Swapping residues in a nanobody against a DUF2147 domain-containing protein

The target is a DUF2147 domain-containing protein from Alphaproteobacteria.

Target sequence: MASILPLILAMAAADTAGQAHAGLTPFGRWQTPDRGGIVELYACGAALCGKIVGGANPVERDTKNKNPDLRNRLLMGLVFMTGFRGGPRAWSGGKIYRPADGGTYSGTIRLVGENRLTLTGCIVWPLCRTQNWQRIIPPRQ

Starting nanobody, numbered sequentially along its chain: QVQLVESGGGLVQAGGSLRLSCAASGFTFNAGAMYWYRQAPGKEREWVAAINWSDGSTEYADSVKGRFTISRDNAKNTVYLQMNSLKPEDTAVYYCYVYLDRDYWGQGTQVTVSA

The two are predicted to dock like this:
Amino acid sequence: MASILPLILAMAAADTAGQAHAGLTPFGRWQTPDRGGIVELYACGAALCGKIVGGANPVERDTKNKNPDLRNRLLMGLVFMTGFRGGPRAWSGGKIYRPADGGTYSGTIRLVGENRLTLTGCIVWPLCRTQNWQRIIPPRQ
Amino acid sequence: QVQLVESGGGLVQAGGSLRLSCAASGFTFNAGAMYWYRQAPGKEREWVAAINWSDGSTEYADSVKGRFTISRDNAKNTVYLQMNSLKPEDTAVYYCYVYLDRDYWGQGTQVTVSA
Repeated sequence: MASILPLILAMAAADTAGQAHAGLTPFGRWQTPDRGGIVELYACGAALCGKIVGGANPVERDTKNKNPDLRNRLLMGLVFMTGFRGGPRAWSGGKIYRPADGGTYSGTIRLVGENRLTLTGCIVWPLCRTQNWQRIIPPRQ
Repeated sequence: QVQLVESGGGLVQAGGSLRLSCAASGFTFNAGAMYWYRQAPGKEREWVAAINWSDGSTEYADSVKGRFTISRDNAKNTVYLQMNSLKPEDTAVYYCYVYLDRDYWGQGTQVTVSA
């Protein structure tokens, strides 16, 4: 009585399962390990860029910048990631400014599953460090 | 509610041309960019072209520079991809894409370039 129905449902589910994950990207908001920071990854022309949109101290300034003229700028809203290209899941050729040391690094992003990414920053290969970021999922509306 | 619908794909001989359209609905283009991606069988989806909504600036993957042109018609809420001098390696499903509050993809349109 029910044996044909379970088989049909299994075949139908298999037919539709492959389309849900195509083309996920790192765009959106991410929790970083550095000082509880929140970063928004967004489209800047063909590139992916990143800006600081949250953190423990919203009035913190860029005090370790190697250029003294920039040290009084706010970190909130700072575009510190630029030039990442490719996608949808892996983006390369980027540059990362790190306020914690005032340095600039070459960057690569890779989306891992739906809700995690790796950010790799290098001074010069193979002097690289990798962070894991967790996606911030907005509340349902 | 947000929808992207591609059209204009088909079968064409090498050296030929096609014009793809991406009709968008359910959102207003205020900032950000629209993208074309493509995916050949057994390969990862790859970027082809982008157009920035604010200033209309365009960028292209190296493999298509000089052959493909992305453009827009704001009145029709539509983005186009003019593909000239097509090669067999351009064979793929072509997708339009936008990020708003999340990823939005069209259903894709097949482009097949025969030798």

Every structure and every effect on binding described here is a computed prediction, not a measurement.

What happens when the starting nanobody takes the swaps N52M and D103N?

Result: The pair is predicted to destabilize the complex strongly. Originally, Asn52 in CDR2 rests against target Gly45, and Asp103 in CDR3 hydrogen-bonds to target Thr25. This design has no reliable placement on the target, and neither swap can be blamed alone.

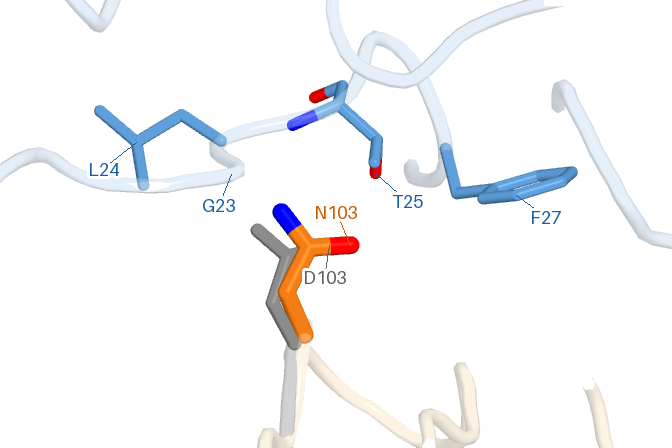
D103N near target Gly23, Leu24, Thr25 and Phe27, with the old side chain gray, the new one orange and target residues blue. These views use one predicted model apiece and draw its polar contacts as dashes; the description keeps to bonds found in a majority of the models.

How does E59A in CDR2 fare?

Result: It is predicted to destabilize the complex severely. Nanobody Glu59 lies against target Ala46 and forms a salt bridge with target Arg85. Alanine has neither the reach nor the charge, which may be why no convincing binding mode emerges.

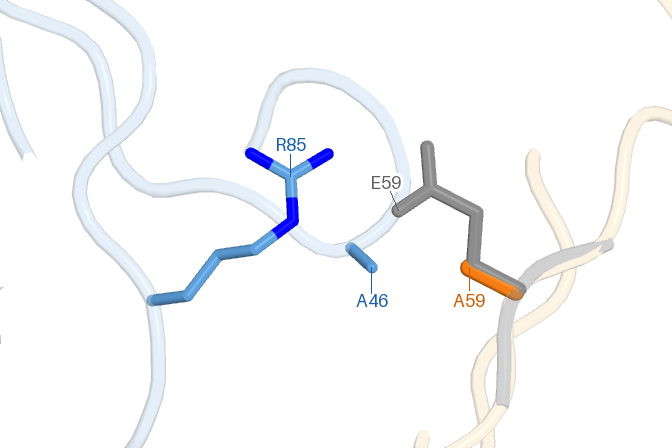
E59A with target Ala46 and Arg85.

What does D103M do?

Result: A large destabilization is predicted, with no dependable docking. Methionine probably makes a poor substitute because it puts a long, nonpolar side chain where aspartate hydrogen-bonds to target Thr25.

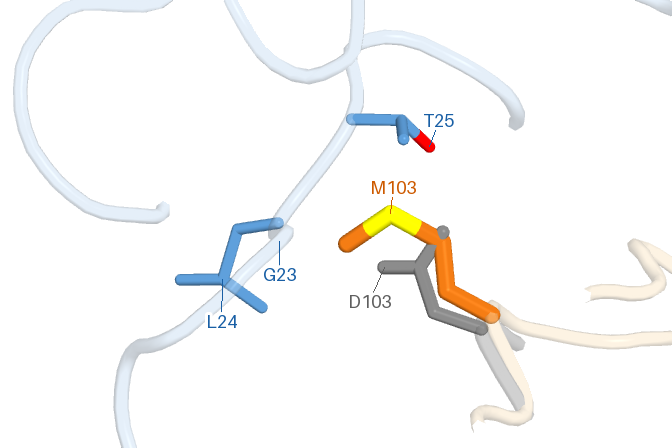
D103M with target Gly23, Leu24 and Thr25.

What about Y99D, also in CDR3?

Result: This swap is predicted to destabilize the complex greatly. Nanobody Tyr99 covers target Phe27 and Gly28, a loop surface that presumably suits an aromatic ring better than a short, charged group. The design's own contacts are uncertain.

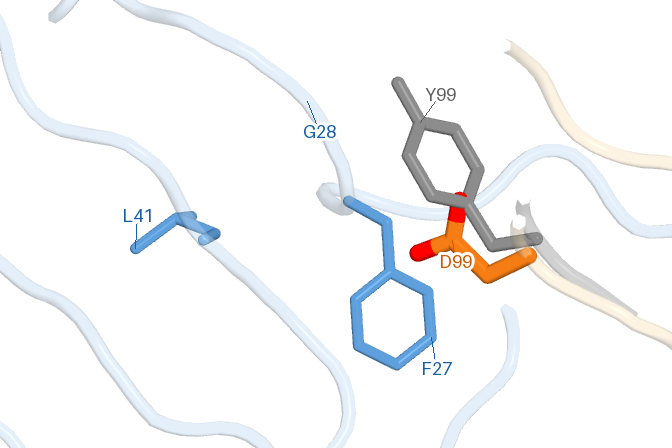
Y99D with target Phe27, Gly28 and Leu41.

How does the complex respond to D103S?

Result: The swap is predicted to stabilize it, and this design becomes the template, the basis for further swaps and comparisons. Serine keeps the hydrogen bond to target Thr25, suggesting that a small, neutral partner is enough there. Nanobody Trp47 also gains a backbone-to-backbone hydrogen bond with target Gly87, while nanobody Tyr35, Trp47 and Tyr99 lose their packing against target Ala43, Ala46 and Gly28, respectively.

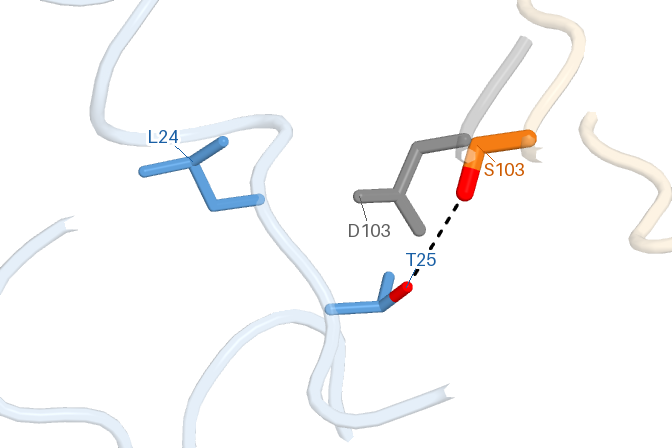
D103S with target Leu24 and Thr25.

What follows from adding N52F and S54V in CDR2?

Result: Together they are predicted to destabilize the complex sharply, leaving its arrangement unresolved. In the template, Asn52 meets target Gly45, whereas Ser54 has no consistent partner. Crowding by phenylalanine is plausible, but its effect is not separated from that of valine.

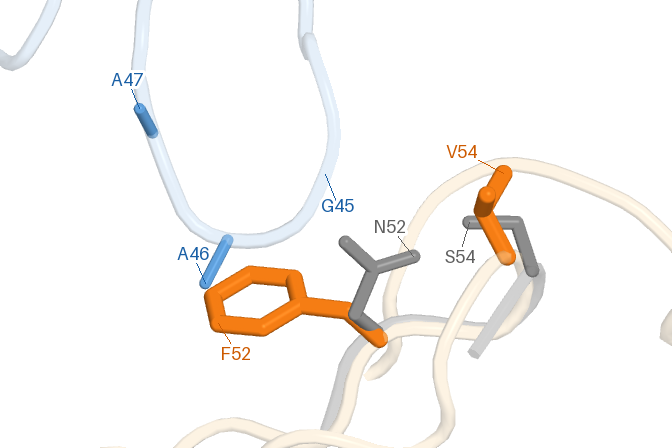
N52F and S54V with target Gly45, Ala46 and Ala47.

What if E59A is combined with Y99F?

Result: The combination is predicted to destabilize the complex heavily, and no trustworthy pose is found. Template Glu59 contacts target Ala46 and pairs with the charge of target Arg85, while template Tyr99 leans on target Phe27. Given its earlier effect, E59A could account for the loss, so the value of the tyrosine hydroxyl stays unknown.

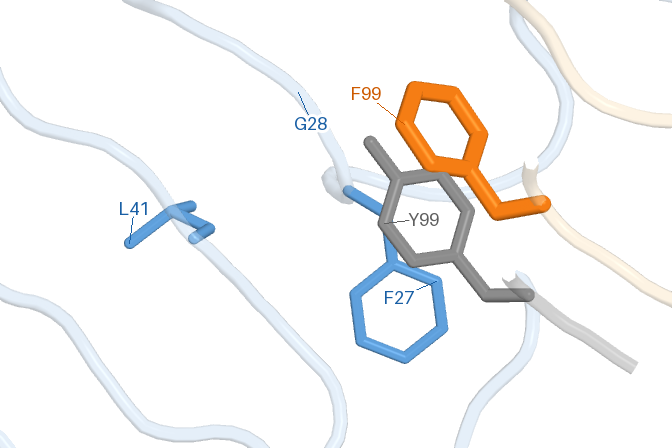
Y99F with target Phe27, Gly28 and Leu41.

How do G32I and S103K act together?

Result: Strong destabilization is predicted, without a settled binding mode. Template Gly32 in CDR1 only grazes target Ala43 and Gly45, and template Ser103 hydrogen-bonds to target Thr25. Both swaps add bulk and lysine adds a positive charge, so either could disturb the fit.

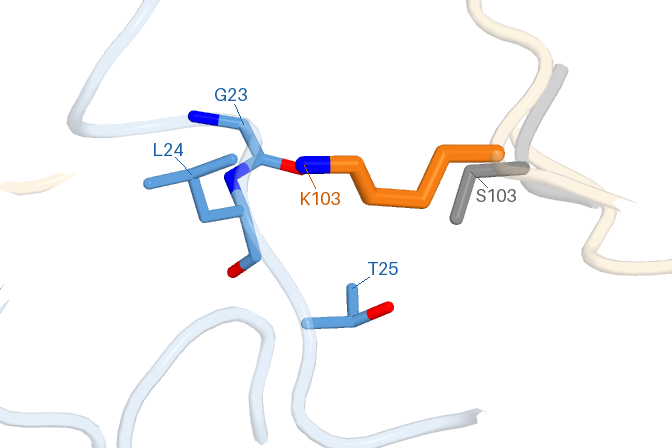
S103K with target Gly23, Leu24 and Thr25.

What is the effect of N52G?

Result: It is predicted to stabilize the complex and joins D103S in the template. Where asparagine rests against target Gly45, glycine just brushes that residue and Ala46. Nearby, nanobody Ser57 gains a hydrogen bond to the backbone of target Ala46, perhaps because removing a side chain lets CDR2 settle differently. Nanobody Tyr35 also trades target Ala46 for Phe27, and nanobody Trp47 gains contact with target Arg85.

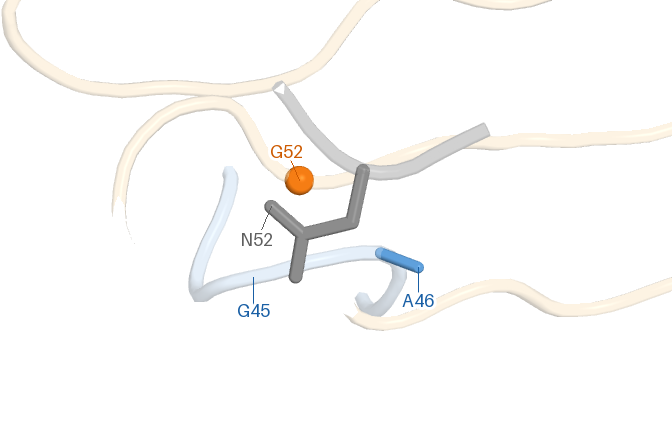
N52G with target Gly45 and Ala46.

And G52Y, at the same position?

Result: Tyrosine is predicted to destabilize the complex greatly. The nanobody docks differently, and its Tyr52 makes no lasting contact with the target. The ring probably cannot fit where glycine sits beside target Gly45 and Ala46.

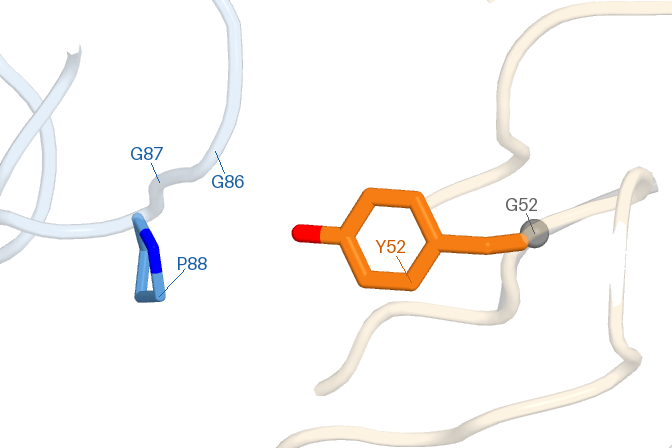
G52Y with target Gly86, Gly87 and Pro88.

What does S57V change in CDR2?

Result: It is predicted to destabilize the complex. Template Ser57 hydrogen-bonds to the backbone of target Ala46, which valine only skims. The missing hydroxyl is the likely cost, so serine stays.

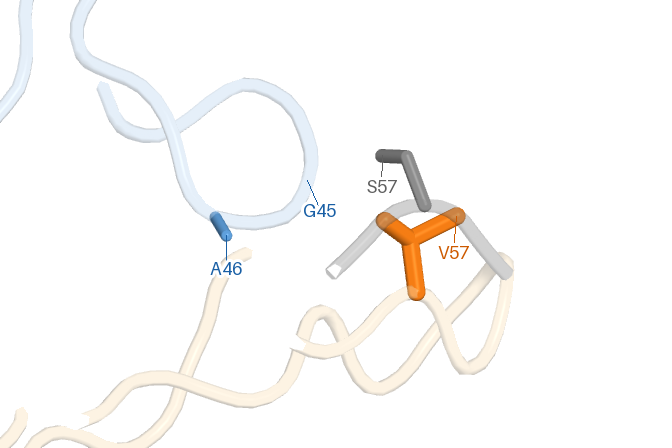
S57V with target Gly45 and Ala46.

How does a design with Y35F and T58K compare?

Result: The pair is predicted to stabilize the complex, and both swaps enter the template. In CDR1, Phe35 keeps tyrosine's contacts with target Phe27 and Trp91 and adds target Ala43. In CDR2, residue 58 has only marginal contact with target Ala46 either way. A ring without a hydroxyl may better suit the nonpolar patch, but no design isolates either swap.

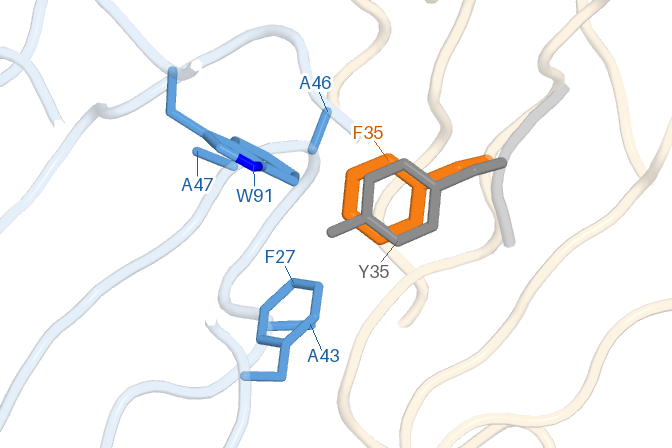
Y35F with target Phe27, Ala43, Ala46, Ala47 and Trp91.

What does G32I do on its own?

Result: It is predicted to destabilize the complex severely. Glycine's light touch on target Ala43 and Gly45 gives way to an isoleucine with no persistent contact, and the nanobody shifts. This part of CDR1 seems to need glycine's small size or backbone freedom.

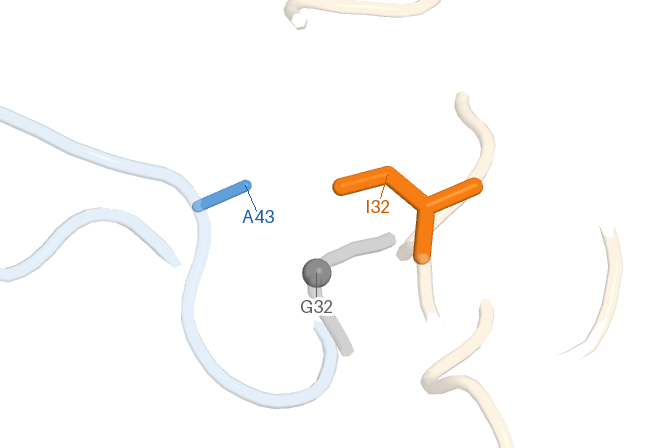
G32I with target Ala43.

What comes of pairing G52L with K58T?

Result: A large destabilization is predicted, and the design cannot be placed with confidence. Both template residues lightly touch target Ala46, and Gly52 also grazes target Gly45. Since earlier templates carry Thr58, leucine's bulk is the likelier cause, though the two effects are not separated.

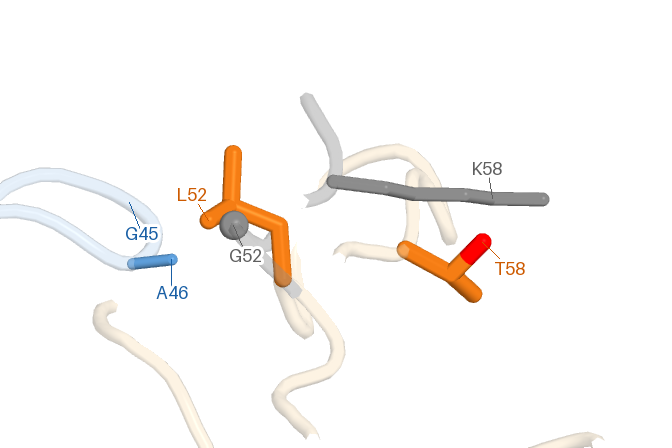
G52L and K58T with target Gly45 and Ala46.

How does Y97V in CDR3 fare?

Result: It is predicted to destabilize the complex strongly, with no clear docked arrangement. Template Tyr97 hydrogen-bonds to target Thr25 and lays its ring against target Thr25 and Phe27. Valine has no hydroxyl and is probably too short to replace that packing.

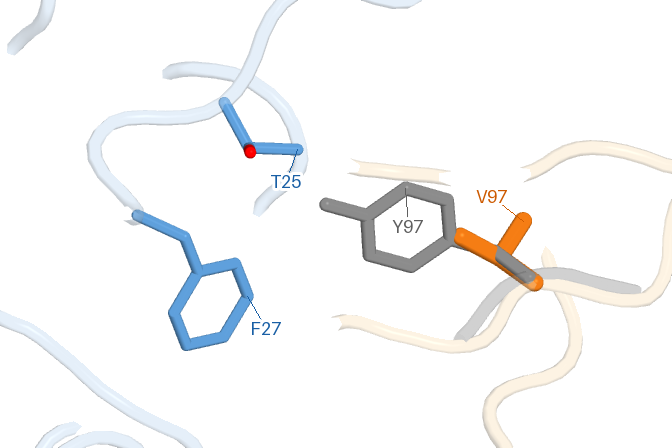
Y97V with target Thr25 and Phe27.

What about Y97P?

Result: Proline is also predicted to destabilize the complex greatly, leaving the pose uncertain. It removes the same ring and hydroxyl from beside target Thr25 and Phe27, and may additionally distort the backbone at the base of CDR3.

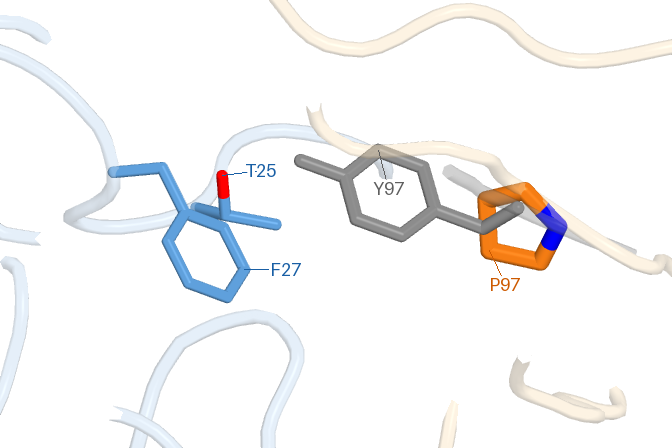
Y97P with target Thr25 and Phe27.

The best design overall carries Y35F, N52G, T58K and D103S, which together are predicted to stabilize the complex greatly relative to the start.

Final nanobody: QVQLVESGGGLVQAGGSLRLSCAASGFTFNAGAMFWYRQAPGKEREWVAAIGWSDGSKEYADSVKGRFTISRDNAKNTVYLQMNSLKPEDTAVYYCYVYLDRSYWGQGTQVTVSA

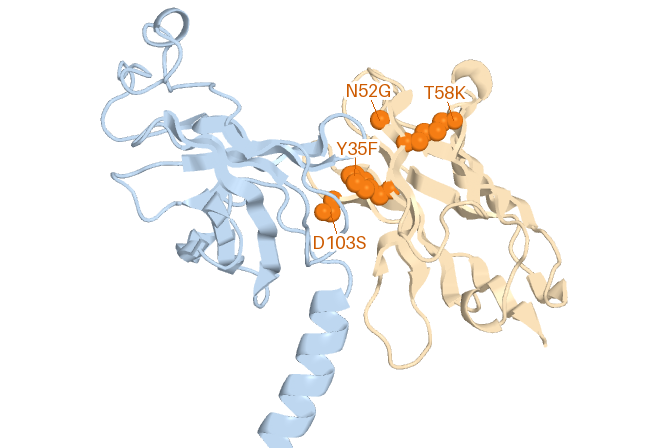
The whole final complex, with the target pale blue, the nanobody pale orange and side chains that differ from the start as orange spheres.

What does this target want from a binder?

The predictions favor aromatic rings around target Phe27. Nanobody Phe35 also reaches target Ala43 and Trp91, nanobody Tyr97 adds a hydrogen bond to target Thr25, and nanobody Tyr99 extends over target Gly28. Small polar serines are favored at nanobody positions 57 and 103, although Ser103's bond to target Thr25 is not among the final design's main contacts. Nanobody Glu59 is preferred over alanine beside target Ala46 and Arg85, where the final model shows packing rather than the earlier salt bridge.

The nanobody framework, untested by these swaps, carries much of the remaining modelled interface. Its Tyr37 and Trp47 hydrogen-bond to the backbone of target Gly86 and Gly87, respectively. Its Arg45 and Trp105 lie against target Pro88, and Trp105 also bonds to the backbone of target Gly23.

Glycine is favored at nanobody positions 32 and 52, where room near target Gly45 appears limited. The predictions argue against bulk at those two sites, a long side chain at 103, losing the hydroxyl at 57, and removing the rings at 97 or 99.